# Designing a minibinder against a Capnocytophaga nitroreductase family protein

The target is a nitroreductase family protein from Capnocytophaga: MQTLRDIITSRKSVFPPQYSGQPIPEEVLQEIITAANYAPNHKRTQPWRIKVHKGDEKERLGEELVRLYKKNVPAEQFSERKMNEIAQKAALSDVVLTINIHFSGKVPEWEEIAATAMAVQNMYLTCTAHGVGCYWGTPGFMFQLKDFLQLEDSEQCYGLFFMGMKE

The starting binder, our first template: QSLRIFELSDEELEKVLEEGYKIARERFPENSMQALKAEYFYSAAESVLEDPESRDEFREQVREFFSQMGEEFFEEAKRAAQ

Nothing here rests on measurement; every structure and every effect on binding is a prediction.

## The contacts with target Q18 and R81

Does Q61→M, on the binder's third helix, leave affinity intact? No, predicted affinity drops sharply. Q61 rests against target Q18, and with methionine there the binder cannot be placed on the target with confidence. Methionine is similar in length but lacks the amide, so polarity may matter, though no reliable structure shows why.

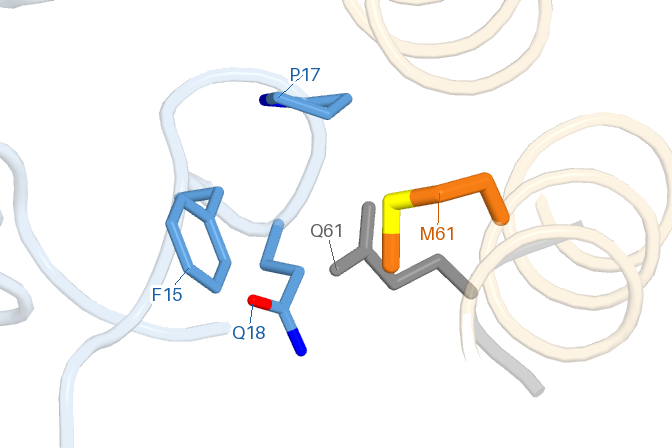
Q61→M overlaid on the template's pose near target F15, P17 and Q18, with the old side chain gray, the new one orange and target residues blue. In every panel, a dashed line is a polar contact in that particular model; a bond that most other predictions lack is treated as absent in the text.

Would E14→L, on the first helix, be expected to raise or lower binding relative to the template? Lower it, most likely, and by a lot. Binder E14 forms a salt bridge with target R81, whereas leucine finds no lasting partner. Binder Y42 also loses its backbone hydrogen bond to R81, while binder M33 and S43 lose touch with target S20 and E85, respectively. The acid may help seat the neighbouring helix.

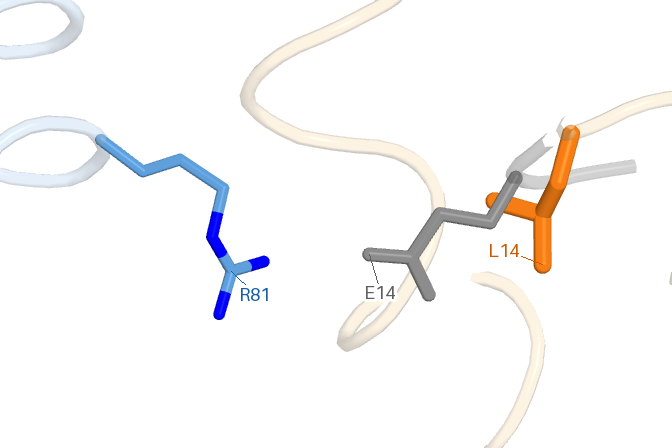
E14→L beside target R81.

How does the binder fare with K37→W on the second helix, plus E57→V and Q61→L on the third? It is predicted to fall far short of the template. Binder K37 hydrogen-bonds to the backbone of target P17 and Y19 and pairs with target E167, while binder E57 only grazes target S13 and F15. The variant has no dependable binding position. Tryptophan cannot replace lysine's charge, but any of these hydrophobic changes could be responsible.

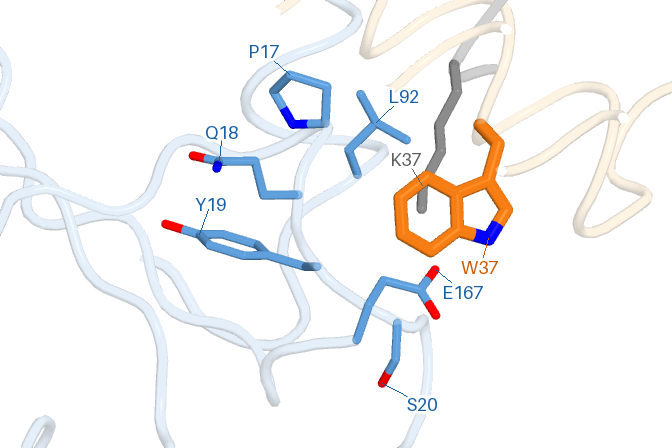
K37→W overlaid on the template's pose, with target P17, Y19 and E167 among the residues shown.

## The middle of the second helix

Do E14→A, S43→D and Q61→A together damage the interface? No, predicted binding holds about level, so we keep the template. A14 gives up the salt bridge to target R81, and A61 hardly reaches target Q18. Binder S43 lay against target R81 and E85; D43 stays against R81 and hydrogen-bonds to target Q88. Binder E46 trades its salt bridge with R81 for packing and gains a hydrogen bond to target S79. Gains may be offsetting losses, and in this combination neither E14 nor Q61 is indispensable.

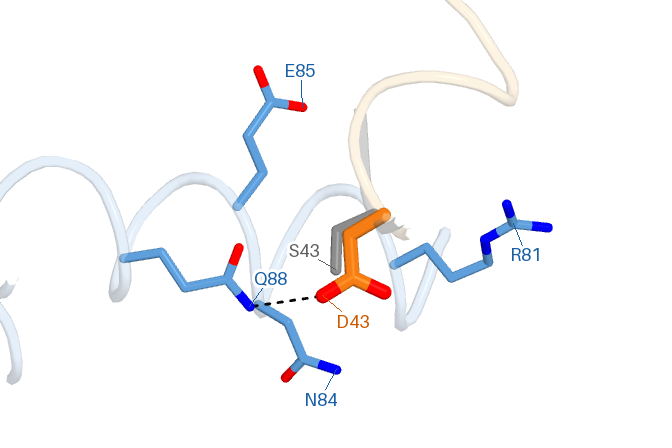
S43→D among target R81, N84, E85 and Q88.

Does the S43→W variant bind less or more avidly than the template? Far less avidly, by prediction. No convincing complex emerges. The small serine sits close against R81 and E85 on a target helix, and there is probably too little room for an indole ring.

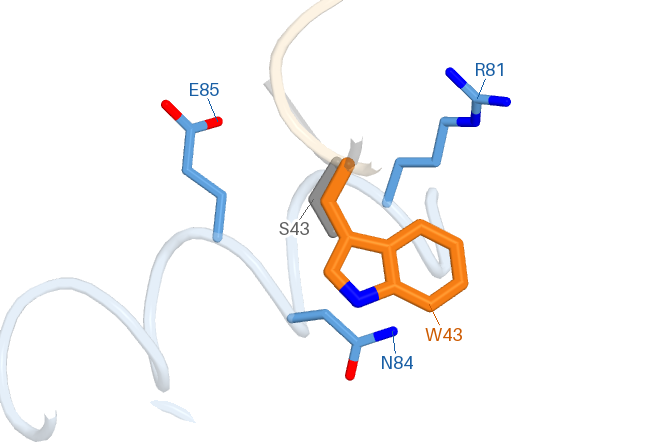
S43→W with target R81, N84 and E85.

So if we introduce S43→N, does binding go down? No, predicted binding goes up, and this variant becomes the template. Like aspartate, N43 lies against target R81 and hydrogen-bonds to target Q88. Binder E46 again gains packing on R81 and a hydrogen bond to target S79, this time keeping its salt bridge. A polar side chain slightly longer than serine seems to reach Q88 without crowding the helix.

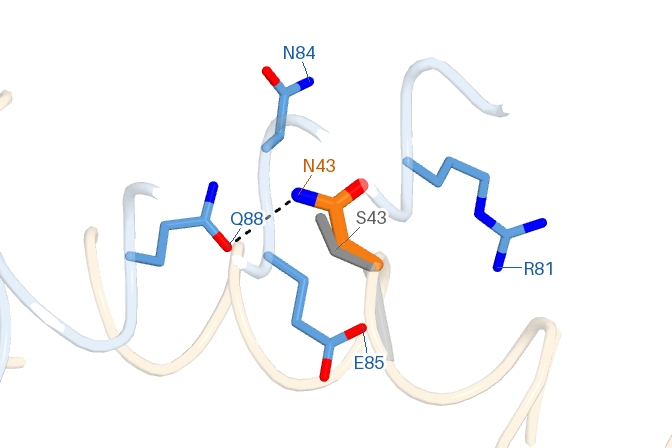
S43→N among target R81, N84, E85 and Q88.

## The second helix's face and the first helix

Do L36→A, E39→K and F41→Q, all on the second helix, leave affinity intact? No, computed affinity falls steeply, and the binder's placement becomes uncertain. In the template, L36 covers target A91 and L92, F41 leans on target P17, and E39 hydrogen-bonds to target Q88. Removing hydrophobic surface is a plausible cause, but this step cannot separate it from the charge reversal.

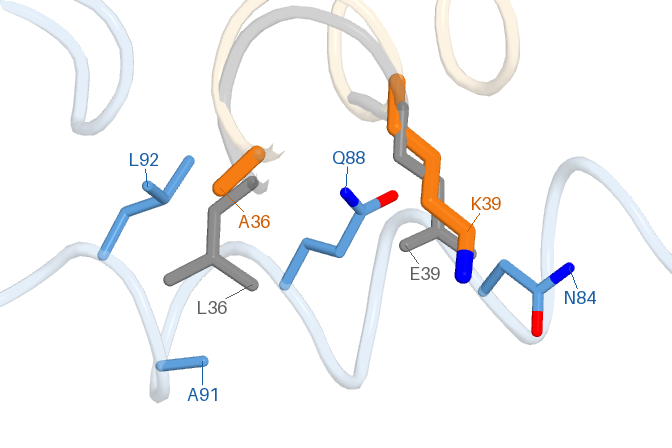
L36→A and E39→K with target N84, Q88, A91 and L92.

Would G20→A, in the binder's first helix, be expected to raise or lower binding? Neither; it would likely leave binding unchanged. Neither residue makes a lasting contact with the target. Alanine generally suits a helix better than glycine, but no benefit shows here, and the template keeps glycine.

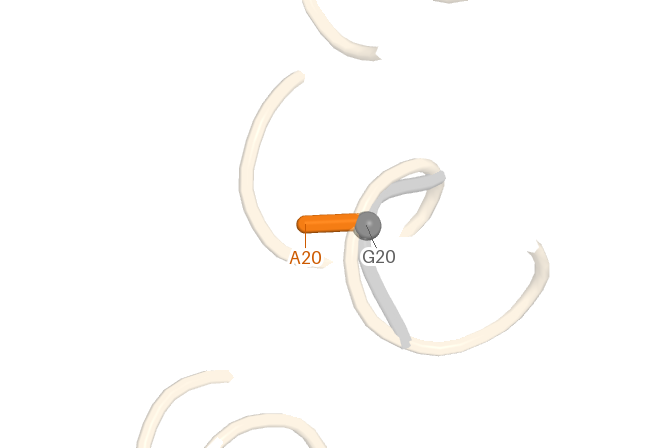
G20→A in the binder, with no target residue near enough to draw.

## Around target P17, Q18, E167 and R81

How does Q61→G compare with the template? It is predicted to underperform. The contact with target Q18 disappears along with the side chain, and glycine may also loosen the binder's third helix.

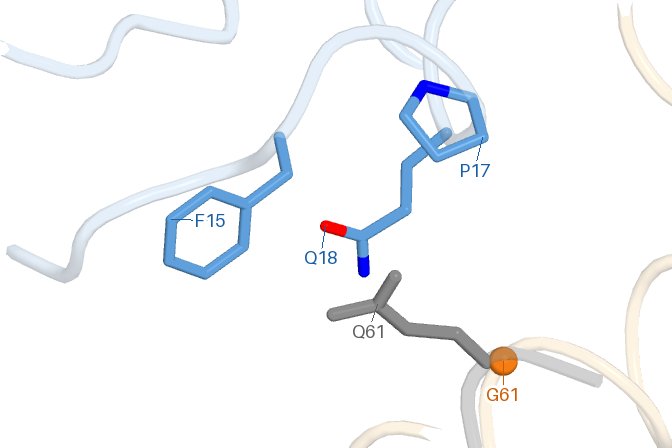
Q61→G near target F15, P17 and Q18.

Do K37→M, E46→M and Q68→K damage the interface? Yes, predicted binding suffers badly, with no trustworthy bound arrangement. Methionine can reproduce neither the polar bonds of binder K37 to target P17, Y19 and E167 nor those of binder E46 to target S79 and R81. Binder Q68, on the third helix, also touches E167 in the template, so the blame cannot be assigned to one change.

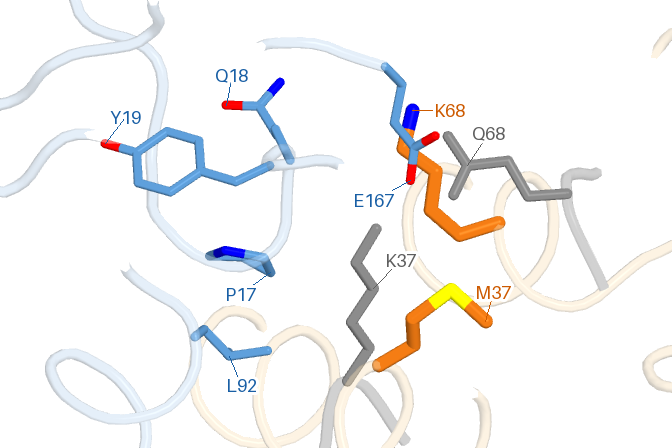
K37→M and Q68→K overlaid on the template's pose near target P17, Y19 and E167.

Does the Y42→F variant, altered on the second helix, bind less or more avidly? About equally avidly, as modelled. Phenylalanine preserves both the packing against target R81 and the backbone hydrogen bond to it, neither of which needs tyrosine's hydroxyl. With nothing gained, Y42 stays.

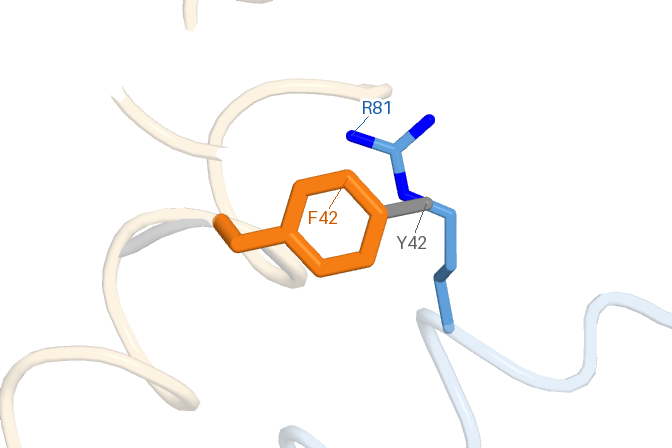
Y42→F beside target R81.

So if we introduce K37→R, does binding go down? Yes, it is predicted to drop. Arginine keeps the hydrogen bonds to the backbone of target P17 and Y19, but the salt bridge to target E167 goes, as does binder Q68's contact with that residue. Positive charge alone is apparently insufficient: lysine's compact tip may satisfy these partners together more easily than arginine's broad, flat one.

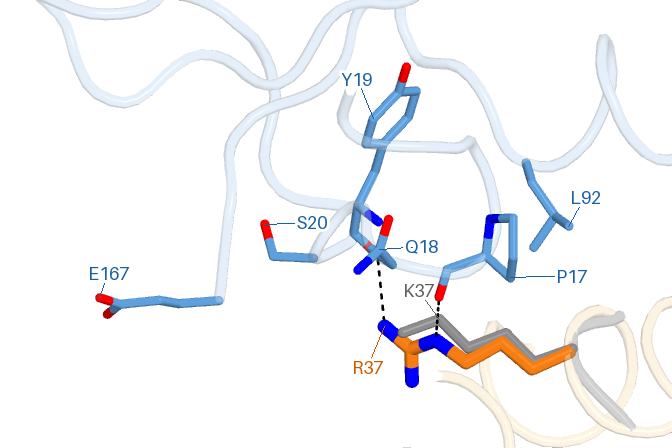
K37→R with target P17, Y19, E167 and their neighbours.

Do E14→D, K37→E and E64→D leave affinity intact? No, predicted affinity drops a long way. D14 still pairs with target R81. E37, however, retains only packing on target P17, and D64, on the third helix, loses the hydrogen bond that E64 makes to target Q18. Binder M33 slips off target G21 and L92, and binder L36 off target A91. New contacts from binder Y40 to target K89 and binder Q61 to target F15 do not make up the difference. An acid is a poor partner for backbone carbonyls and target E167, which makes K37→E a likely contributor, though it is not tested alone.

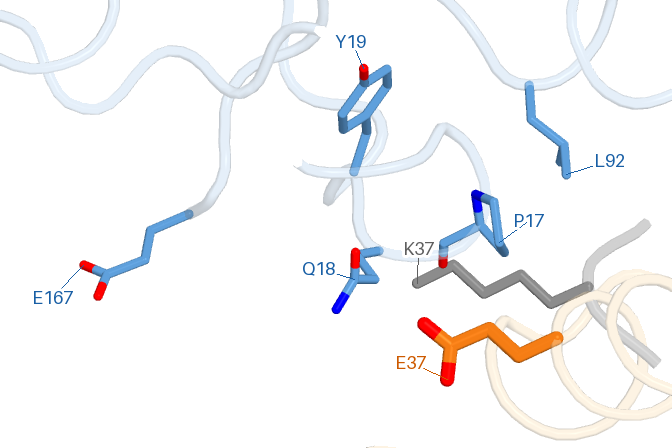
K37→E with target P17, Q18, Y19, L92 and E167.

How does Q61→E affect the binder? It is expected to underperform the template. Glutamate has nearly glutamine's shape, yet it only brushes target F15, P17 and Q18 instead of settling against Q18. Perhaps this uncharged patch offers too little to repay drawing a carboxylate out of water.

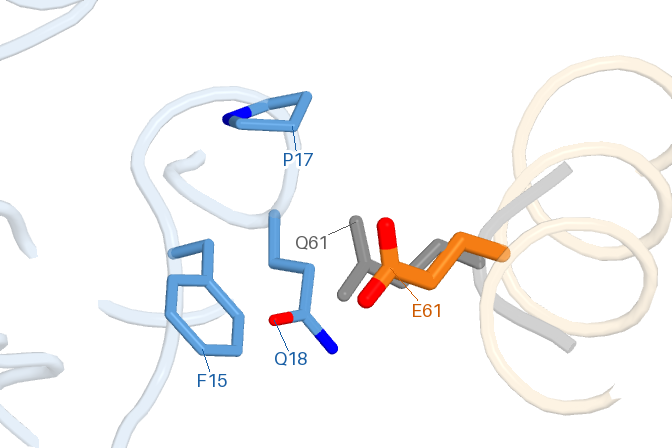
Q61→E near target F15, P17 and Q18.

## The edges of the interface

Do E39→A, S47→E and Q68→R damage the interface? No, they are predicted to benefit binding, and all three enter the template. On the second helix, S47 hardly reached target E85, whereas E47 forms a salt bridge with target K82, despite lying near the like charge of E85. A39 gives up the hydrogen bond to target Q88, and R68 rests on target E167 as glutamine did. Binder Y40 gains packing on target K89, while binder E46 loses its salt bridge to target R81. The new charge pair may explain the gain, but the credit belongs to the set.

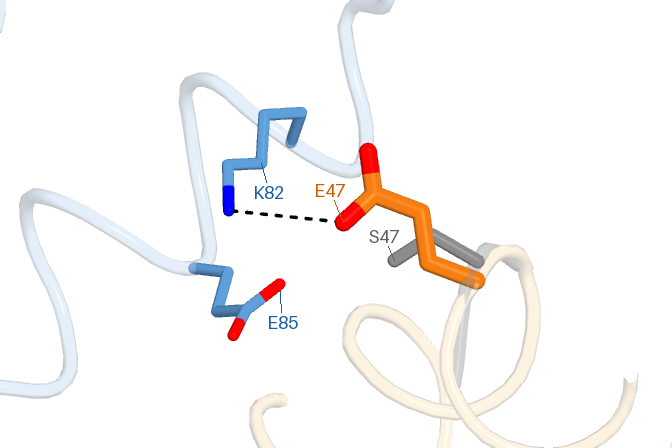
S47→E beside target K82 and E85.

Does a variant with E30→K, M33→Q and E50→D bind less or more avidly than this template? Much less avidly, the prediction says, and it finds no well-defined seat on the target. Binder E30, in a loop, and E50, on the second helix, have no stable target partners, whereas binder M33 nestles against target S20, G21 and L92. Making that side chain polar is the natural suspect, although the other changes may contribute.

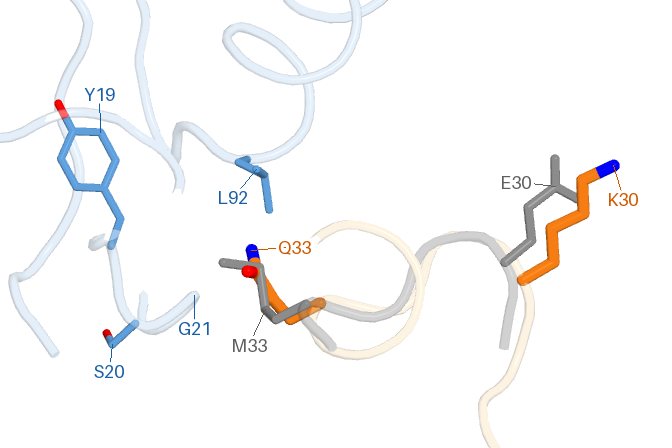
M33→Q and E30→K with target Y19, S20, G21 and L92.

## The whole interface

The best design carries E39→A, S43→N, S47→E and Q68→R: QSLRIFELSDEELEKVLEEGYKIARERFPENSMQALKAAYFYNAAEEVLEDPESRDEFREQVREFFSRMGEEFFEEAKRAAQ

It is predicted to bind far better than the starting design, and its interface is modelled with confidence.

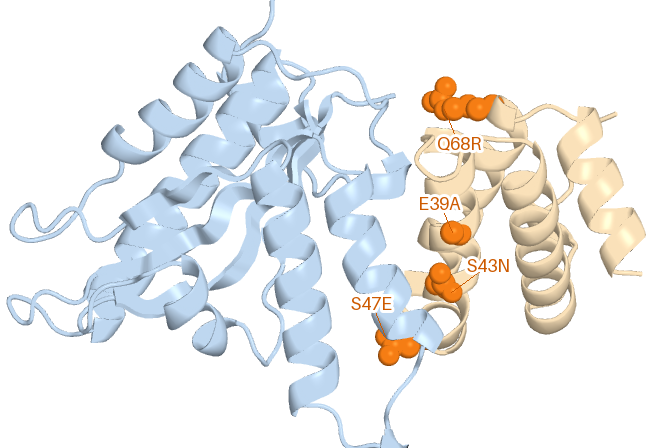
The final complex, with the target pale blue, the binder pale orange and side chains that differ from the start as orange spheres.

What, then, does this target want? The predictions favor an interface carried mainly by the binder's second helix. Toward one end, hydrophobic M33, L36, Y40 and F41 cover the target surface around P17 and L92, although none is tested alone. Among them, position 37 prefers lysine, which links the target's backbone at P17 and Y19 with its E167.

Farther along, the predictions favor a modest polar side chain at binder position 43, with asparagine reaching target Q88. Acids at binder positions 14, 46 and 47 face target R81, S79 and K82, and either tyrosine or phenylalanine serves at 42. On the third helix, glutamine at 61 does better than every replacement tried alone.

They disfavor great bulk at binder position 43, leucine at 14, and even the conservative arginine at 37. Combinations that strip hydrophobic side chains from position 33, or from 36 and 41, also fare poorly.